Side-chain changes in an antibody Fv against a prebacteriocin

Target, prebacteriocin from Lactobacillales: MKTRDEKVKAMMDQISTAYSDPDVKKSADAKKILLDSAKELEKSEDVDLVSTRLCKKIATYCFSHPKEPLRALVVLHDQVKHYAVKYDTTALTAMLAGTVWF

Starting Fv, with heavy (HC) and light (LC) chains each numbered sequentially: VH: EVQLVQSGAEVKKPGSSVKVSCKASGYTGSLSVISWVRQAPGQGLEWMGEILIRNGVAYYAQKFQGRVTITADESTSTAYMELSSLRSEDTAVYYCARLDVDDEFLAYWGQGTLVTVSS VL: NFMLTQPHSVSESPGKTVTISCTRSSGSIGSDPVQWYQQRPGSAPTTVIYRNSKRPSGVPDRFSGSIDSSSNSASLTISGLKTEDEADYYCQSDDISVNELVFGGGTKLTVL

Predicted starting complex, target first:
Amino acid sequence: MKTRDEKVKAMMDQISTAYSDPDVKKSADAKKILLDSAKELEKSEDVDLVSTRLCKKIATYCFSHPKEPLRALVVLHDQVKHYAVKYDTTALTAMLAGTVWF
Amino acid sequence: EVQLVQSGAEVKKPGSSVKVSCKASGYTGSLSVISWVRQAPGQGLEWMGEILIRNGVAYYAQKFQGRVTITADESTSTAYMELSSLRSEDTAVYYCARLDVDDEFLAYWGQGTLVTVSS
Amino acid sequence: NFMLTQPHSVSESPGKTVTISCTRSSGSIGSDPVQWYQQRPGSAPTTVIYRNSKRPSGVPDRFSGSIDSSSNSASLTISGLKTEDEADYYCQSDDISVNELVFGGGTKLTVL
Repeated sequence: MKTRDEKVKAMMDQISTAYSDPDVKKSADAKKILLDSAKELEKSEDVDLVSTRLCKKIATYCFSHPKEPLRALVVLHDQVKHYAVKYDTTALTAMLAGTVWF
Repeated sequence: EVQLVQSGAEVKKPGSSVKVSCKASGYTGSLSVISWVRQAPGQGLEWMGEILIRNGVAYYAQKFQGRVTITADESTSTAYMELSSLRSEDTAVYYCARLDVDDEFLAYWGQGTLVTVSS
Repeated sequence: NFMLTQPHSVSESPGKTVTISCTRSSGSIGSDPVQWYQQRPGSAPTTVIYRNSKRPSGVPDRFSGSIDSSSNSASLTISGLKTEDEADYYCQSDDISVNELVFGGGTKLTVL
């Protein structure tokens, strides 16, 4: 089992990879999601809470852009969702399979 | 308080390379992006490229692609800009600058490094 | 790729108001936020406006920024001009199609 410090480092590396993605750099909303999440993670080191909030922000972004969800955000969501114990991925998973929920 | 301290002035011959360092001191955050901007004497500002310190991913202005290499050392919070095949037109002050974490503008600037390219 | 065009110089008397223009050559000025930098002789630039119209802490409210979609331009307006405002001013925006920051050519403000 990874320590808190190891989880924080891993999640920060994953956020950094998404932040440097060329398509993310073109989206002000996506950049803000990632900057805010990185800042929250640095300050609180609460991986469970920050990953829950990040996953919800990514889901909201994808629902706002149903034809063009950013691939790097979807990858990040999949990487961090396991820390987000209370987060339900059902709606986002259905949307990415071609189903749009309202 | 964030400060950017650059390496000292350099005099170079045409055809050589120069490597300028930019050390960030104080807390800079995990998503620190350092840009490199140059200014020839009496001329305007020209963006050269940027790097995310944490992962070393760099982007370059098309004008400098192939001649500029930007690197970073996360452990020392230092970015480097190397410009090769120097010409007299590369004589300029080279600045590093860091984006503000919250507002995404070049909030913190180094003091500048004068690079003089002369025979 | 787009360019940002500024007048080479502007001048105005102390206490008056000056406006420095920044015209975008292609694509909409509203697509990418505009920053304004002040550079005094011998110094590194400092930011006076970001995100079209916002001021960093410590910048006087006599500095203001705006954009105009009809002329495809941004403007820096300095009211109540002081001799200390004499500097070069640069607009800057992002060209996201090529992941580049674009600076305008700069405007020398003289306060006479």

All structures and outcomes here come from computational predictions of the interface, not from measurements.

1. Does HC D102→N make the starting design, the first baseline, stickier to the target? Result: No, it is predicted to be about equally sticky. In CDR-H3, the aspartate forms a salt bridge with target K39, and the asparagine hydrogen-bonds to the same lysine. A neutral polar partner of similar size appears to serve about as well as a charged one. The baseline keeps D102.

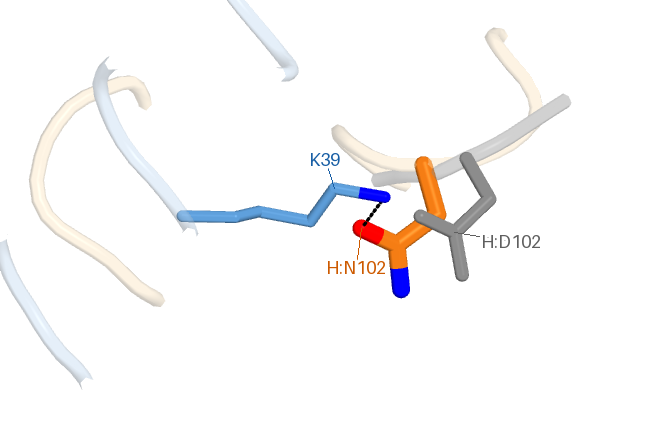
HC D102→N beside target K39, with the old side chain in gray, the new one in orange and the target in blue. Throughout, dashed lines are the polar contacts of just the one model drawn; only those that persist from model to model count as bonds in the text.

2. What is the likely effect of HC Y27→K? Result: Likely a loss in predicted binding. The CDR-H1 tyrosine hydrogen-bonds to target E42, whereas the lysine variant cannot be placed reliably. Lysine could in principle pair with a glutamate, but the prediction gives no evidence that it does here. The change is dropped.

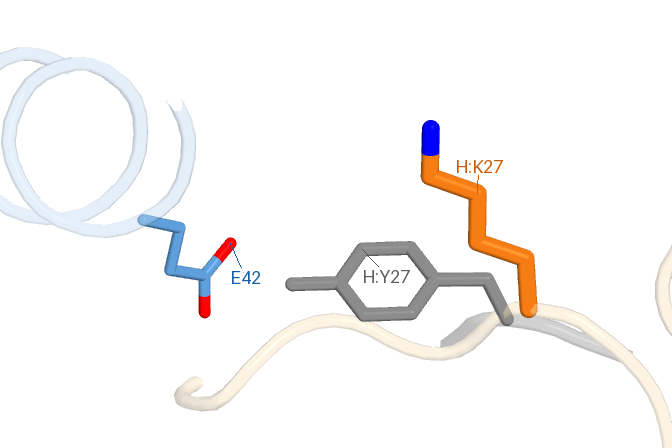
HC Y27→K, shown with target E42.

3. Is the effect of LC N99→L on modelled affinity enhancing, neutral or detrimental? Result: Strongly enhancing. The CDR-L3 asparagine only grazes target P22, K25 and K26, while leucine packs against all three. A proline ring and the carbon stems of lysines offer a nonpolar surface, which probably suits leucine better than a small polar amide. This variant becomes the baseline.

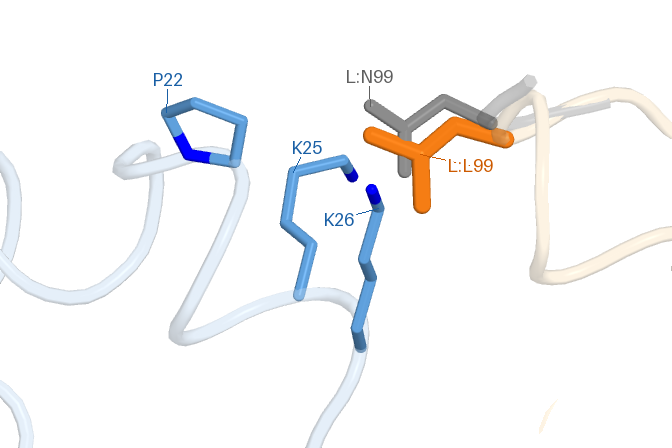
LC N99→L, shown with target P22, K25 and K26.

4. Does HC R54→H make the binder stickier? Result: No, it is predicted to be less sticky. The CDR-H2 arginine rests against target M12 and forms a salt bridge with target D13. Histidine keeps the M12 contact and adds target S16, but offers D13 only a hydrogen bond, and HC L52 loses its own contact with S16. Either loss may contribute to the decline. R54 stays.

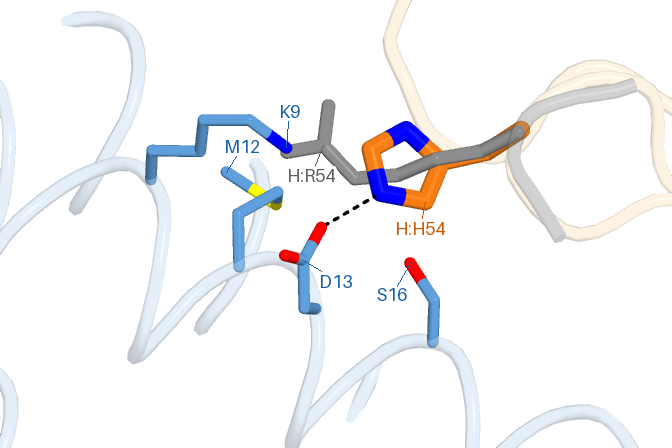
HC R54→H, shown with target K9, M12, D13 and S16.

5. What is the likely effect of combining HC G29→V, HC R54→Q and HC Y59→V? Result: Likely a large loss in predicted binding. In CDR-H1, V29 hardly meets target E42, like the glycine before it. Q54 gives up target M12 and the salt bridge to D13, and only skims S16. In CDR-H2, Y59 hydrogen-bonds to the backbone of target S20 and lies against P22 and K25, whereas valine just brushes K25. The bond from HC Y27 to target E42 also goes. The thinner CDR-H2 contact is a plausible cause, though no single change is isolated. None is kept.

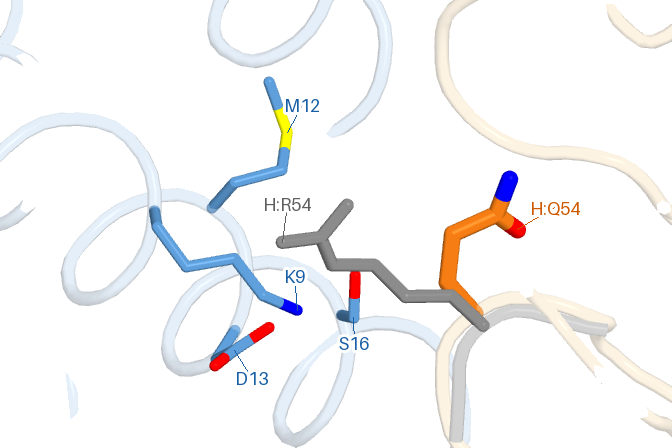
HC R54→Q, shown with target K9, M12, D13 and S16.

6. How would you classify HC G29→N, HC L31→M and LC L99→F together: enhancing, neutral or detrimental to computed affinity? Result: Strongly detrimental. HC N29 still makes only marginal contact with target E42. In CDR-H1, L31 sits against target S16, Y19, L35 and A38, and methionine here keeps all but S16. LC F99 covers the same three target residues as leucine. Nearby, HC Y27 loses target E42 and HC S30 loses target M12, which suggests a disturbed CDR-H1 without showing which change is responsible. The baseline stands.

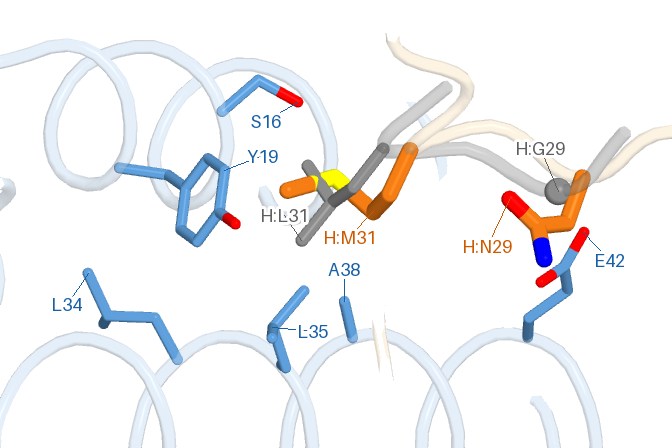
HC L31→M and HC G29→N, shown with target S16, Y19, L34, L35, A38 and E42.

7. Does HC E50→F make the binder stickier? Result: No, it is expected to be far less sticky. The CDR-H2 glutamate forms a salt bridge with target K25. Phenylalanine removes the charge and adds a bulky ring, either of which could hurt, but its modelled position is too uncertain to assign contacts. E50 stays.

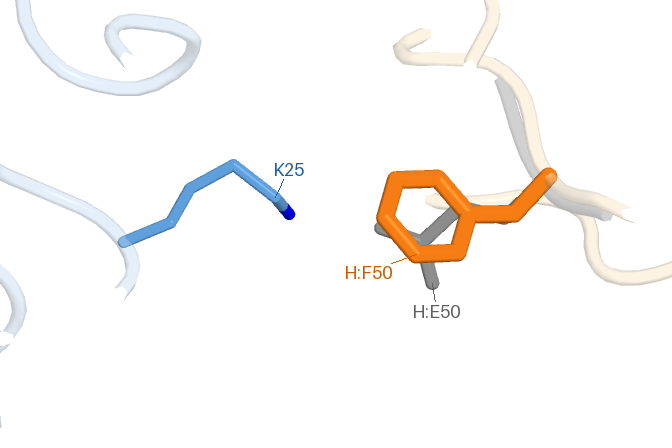
HC E50→F near target K25, with the variant laid onto the baseline's pose.

8. What is the likely effect of LC I96→A? Result: Likely a loss in modelled binding. The CDR-L3 isoleucine leans on target K26, which alanine scarcely reaches. The larger nonpolar side chain probably helps by covering part of the lysine's stem. The change is dropped.

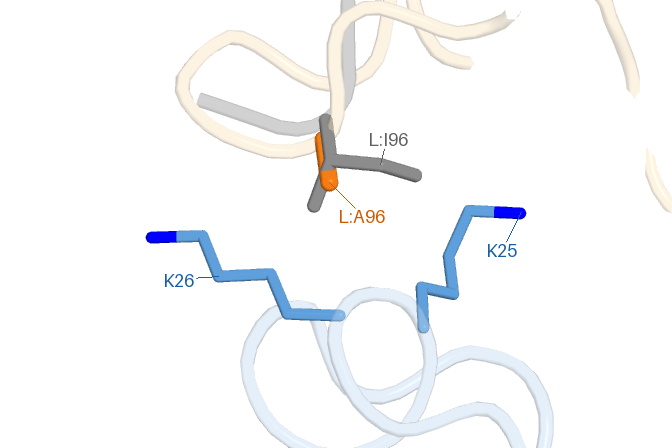
LC I96→A, shown with target K25 and K26.

9. Is HC S32→Q enhancing, neutral or detrimental to predicted affinity? Result: Enhancing. Neither residue at this CDR-H1 position touches the target consistently, and the hydrogen bond from HC Y27 to target E42 disappears. The contacts do not explain the gain. Q32 joins LC L99 in the baseline.

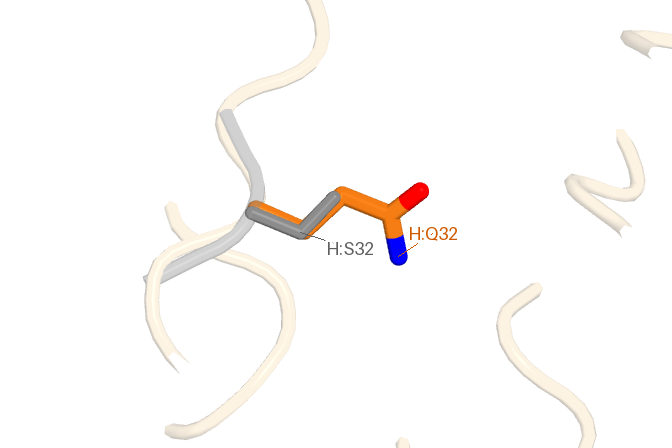
HC S32→Q, with no target residue close enough to be drawn.

10. Do HC G29→Y, HC E50→D and HC D102→I together make the binder stickier? Result: No, it is predicted to be far less sticky. Y29 gains packing against target K39, and I102 trades the salt bridge with that lysine for packing against target L35 and K39. D50 keeps its charge but has no stable target contact, presumably because it is one carbon too short to reach K25. The added packing apparently fails to offset two lost salt bridges, although the three effects cannot be separated. None is carried forward.

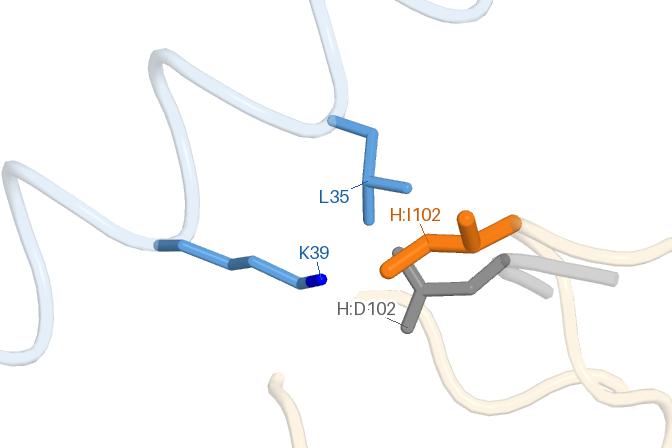
HC D102→I, shown with target L35 and K39.

11. What is the likely effect of HC S30→A, HC R54→Y and HC V101→L together? Result: Likely no real change in predicted binding. In CDR-H1, A30 loses serine's side-chain hydrogen bond to target E42, keeps the backbone one, and packs against M12, A38 and E42. Y54 lies along target M12, D13 and S16, with a hydrogen bond to D13 replacing the salt bridge. Arginine's bond to the backbone of target K9 goes, as does its closeness to that lysine's positive charge. In CDR-H3, L101 adds target Y19 to valine's contact with L35. Elsewhere, LC I96 loses target K26, and HC D102 comes near the like charge of target D36. Gains and losses may cancel, and the baseline stands.

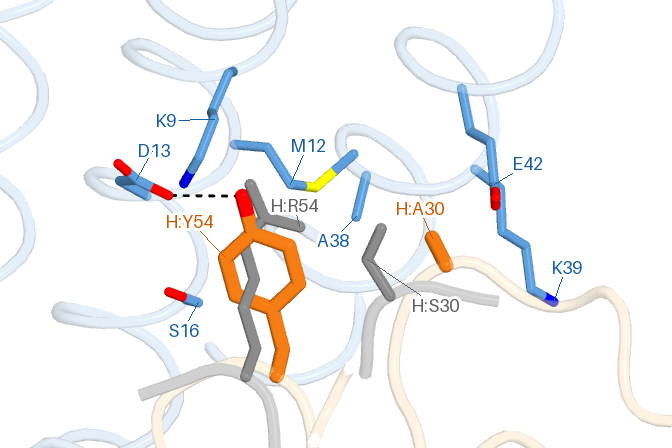
HC R54→Y and HC S30→A, shown with target K9, M12, D13, S16, A38, K39 and E42.

12. How would you classify HC S30→A, HC V33→I and HC V101→L together: enhancing, neutral or detrimental to modelled affinity? Result: Enhancing. A30 keeps target M12 and the backbone hydrogen bond to E42, while L101 again spans target Y19 and L35. In CDR-H1, V33 only grazes target Y19, and isoleucine grazes both Y19 and K25. HC Y27 regains its bond to target E42 and HC R54 no longer sits close to target K9, although HC D102 nears target D36. Compared with variant 11, the advantage comes from keeping R54, adding I33 or both. All three changes enter the baseline.

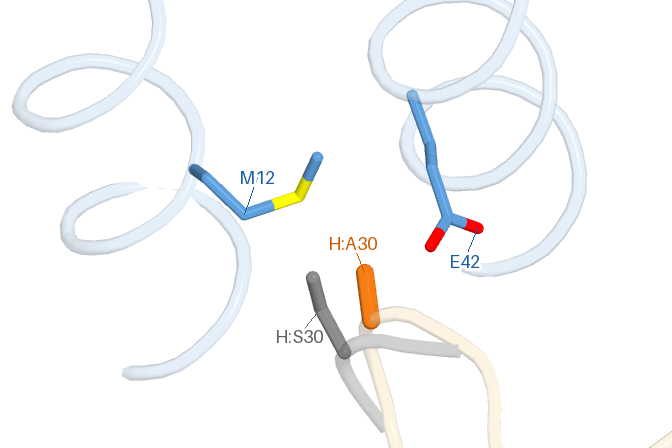
HC S30→A, shown with target M12 and E42.

13. Does HC L31→V make the binder stickier? Result: No, it is computed to be less sticky. Valine holds on to target Y19 and L35 but loses S16 and A38. HC I33 now presses on target Y19, while HC L101 leaves it. Valine is probably too short to span the patch that leucine covers. L31 stays.

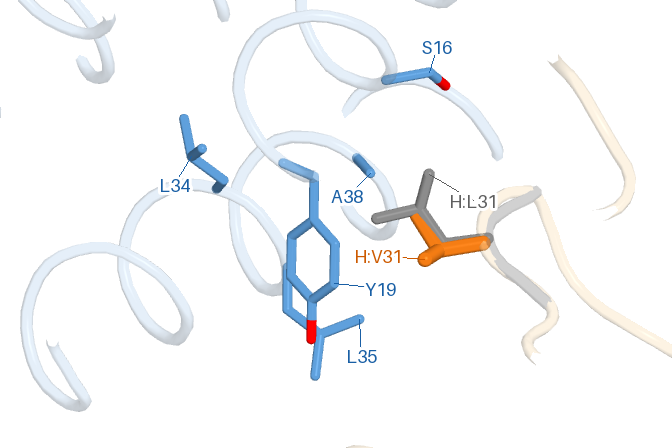
HC L31→V, shown with target S16, Y19, L34, L35 and A38.

14. What is the likely effect of combining HC Q32→E, HC R54→Y and LC I96→D? Result: Likely a loss in predicted binding. HC E32, like the glutamine, has no lasting target contact. HC Y54 again exchanges the salt bridge to target D13 for a hydrogen bond and broader packing. LC D96 hardly touches target K26 despite its opposite charge. HC L52 also loses target S16, and HC L101 loses target Y19. The lost K26 packing echoes variant 8, but any of the three changes may contribute. None is kept.

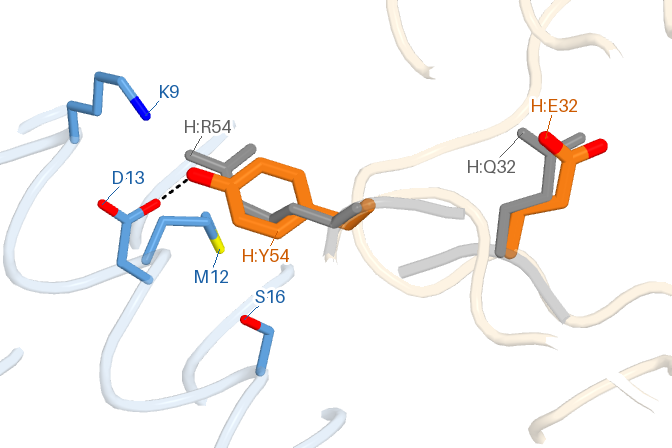
HC R54→Y and HC Q32→E, shown with target K9, M12, D13 and S16.

15. Is HC L31→M on its own enhancing, neutral or detrimental to computed affinity? Result: Neutral. Methionine keeps target S16 and Y19 while giving up L35 and A38. Unlike valine it reaches S16 here, so its length may be why it is tolerated. This suggests that methionine alone does not explain the large loss in variant 6, although the baseline differs. Leucine is retained.

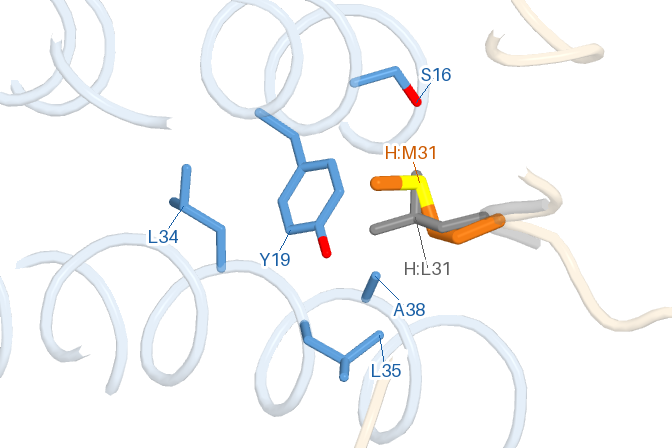
HC L31→M, shown with target S16, Y19, L34, L35 and A38.

16. Does HC N55→Q make the binder stickier? Result: No, it is predicted to be far less sticky. The CDR-H2 asparagine hydrogen-bonds to target S20 and to the backbone of target S16. The glutamine variant yields no dependable model of the complex. Since both residues carry an amide, the extra carbon may spoil the geometry of those bonds. N55 stays.

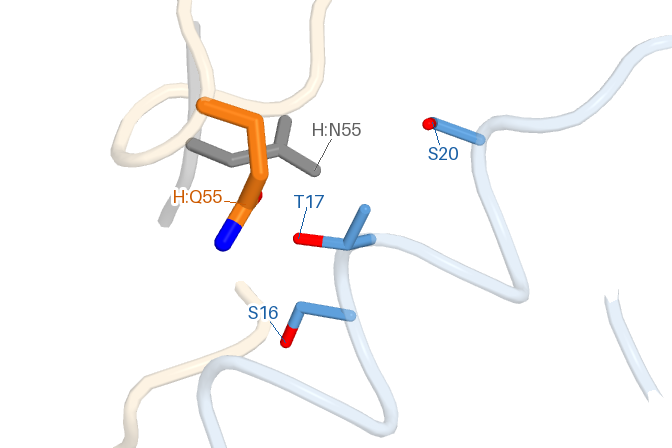
HC N55→Q, shown with target S16, T17 and S20.

The best design overall is variant 12, which carries LC N99→L, HC S30→A, HC S32→Q, HC V33→I and HC V101→L. It is predicted to bind far better than the start, and its interface is modelled with confidence.

Final sequence: VH: EVQLVQSGAEVKKPGSSVKVSCKASGYTGALQIISWVRQAPGQGLEWMGEILIRNGVAYYAQKFQGRVTITADESTSTAYMELSSLRSEDTAVYYCARLDLDDEFLAYWGQGTLVTVSS VL: NFMLTQPHSVSESPGKTVTISCTRSSGSIGSDPVQWYQQRPGSAPTTVIYRNSKRPSGVPDRFSGSIDSSSNSASLTISGLKTEDEADYYCQSDDISVLELVFGGGTKLTVL

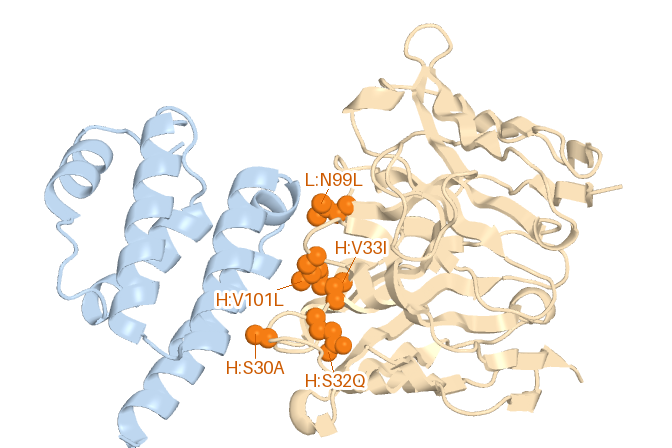
The final complex, with the target in pale blue, the binder in pale orange and the side chains that differ from the start as orange spheres.

Against this target, the predictions favor sizeable aliphatic side chains on two patches. LC L99 and LC I96 cover target P22, K25 and K26, with L99 giving the largest gain. HC L31 covers target S16, Y19, L35 and A38, and methionine is tolerated in its place. HC L101 adjoins it on the same patch, though L101, A30 and I33 are supported only as a group. HC Q32 is favored without an evident contact.

Among polar contacts, the predictions favor keeping CDR-H2 intact: HC E50 for target K25, HC N55 for target S16 and S20, HC R54 for target M12 and D13 and, less certainly, HC Y59 for target S20 and P22. Target E42 is met by HC Y27 and a backbone hydrogen bond at HC position 30, while target K39 accepts aspartate or asparagine at HC position 102. The predictions argue against shortening HC L31 or LC I96, lengthening HC N55, and placing lysine at HC 27, phenylalanine at HC 50 or histidine at HC 54.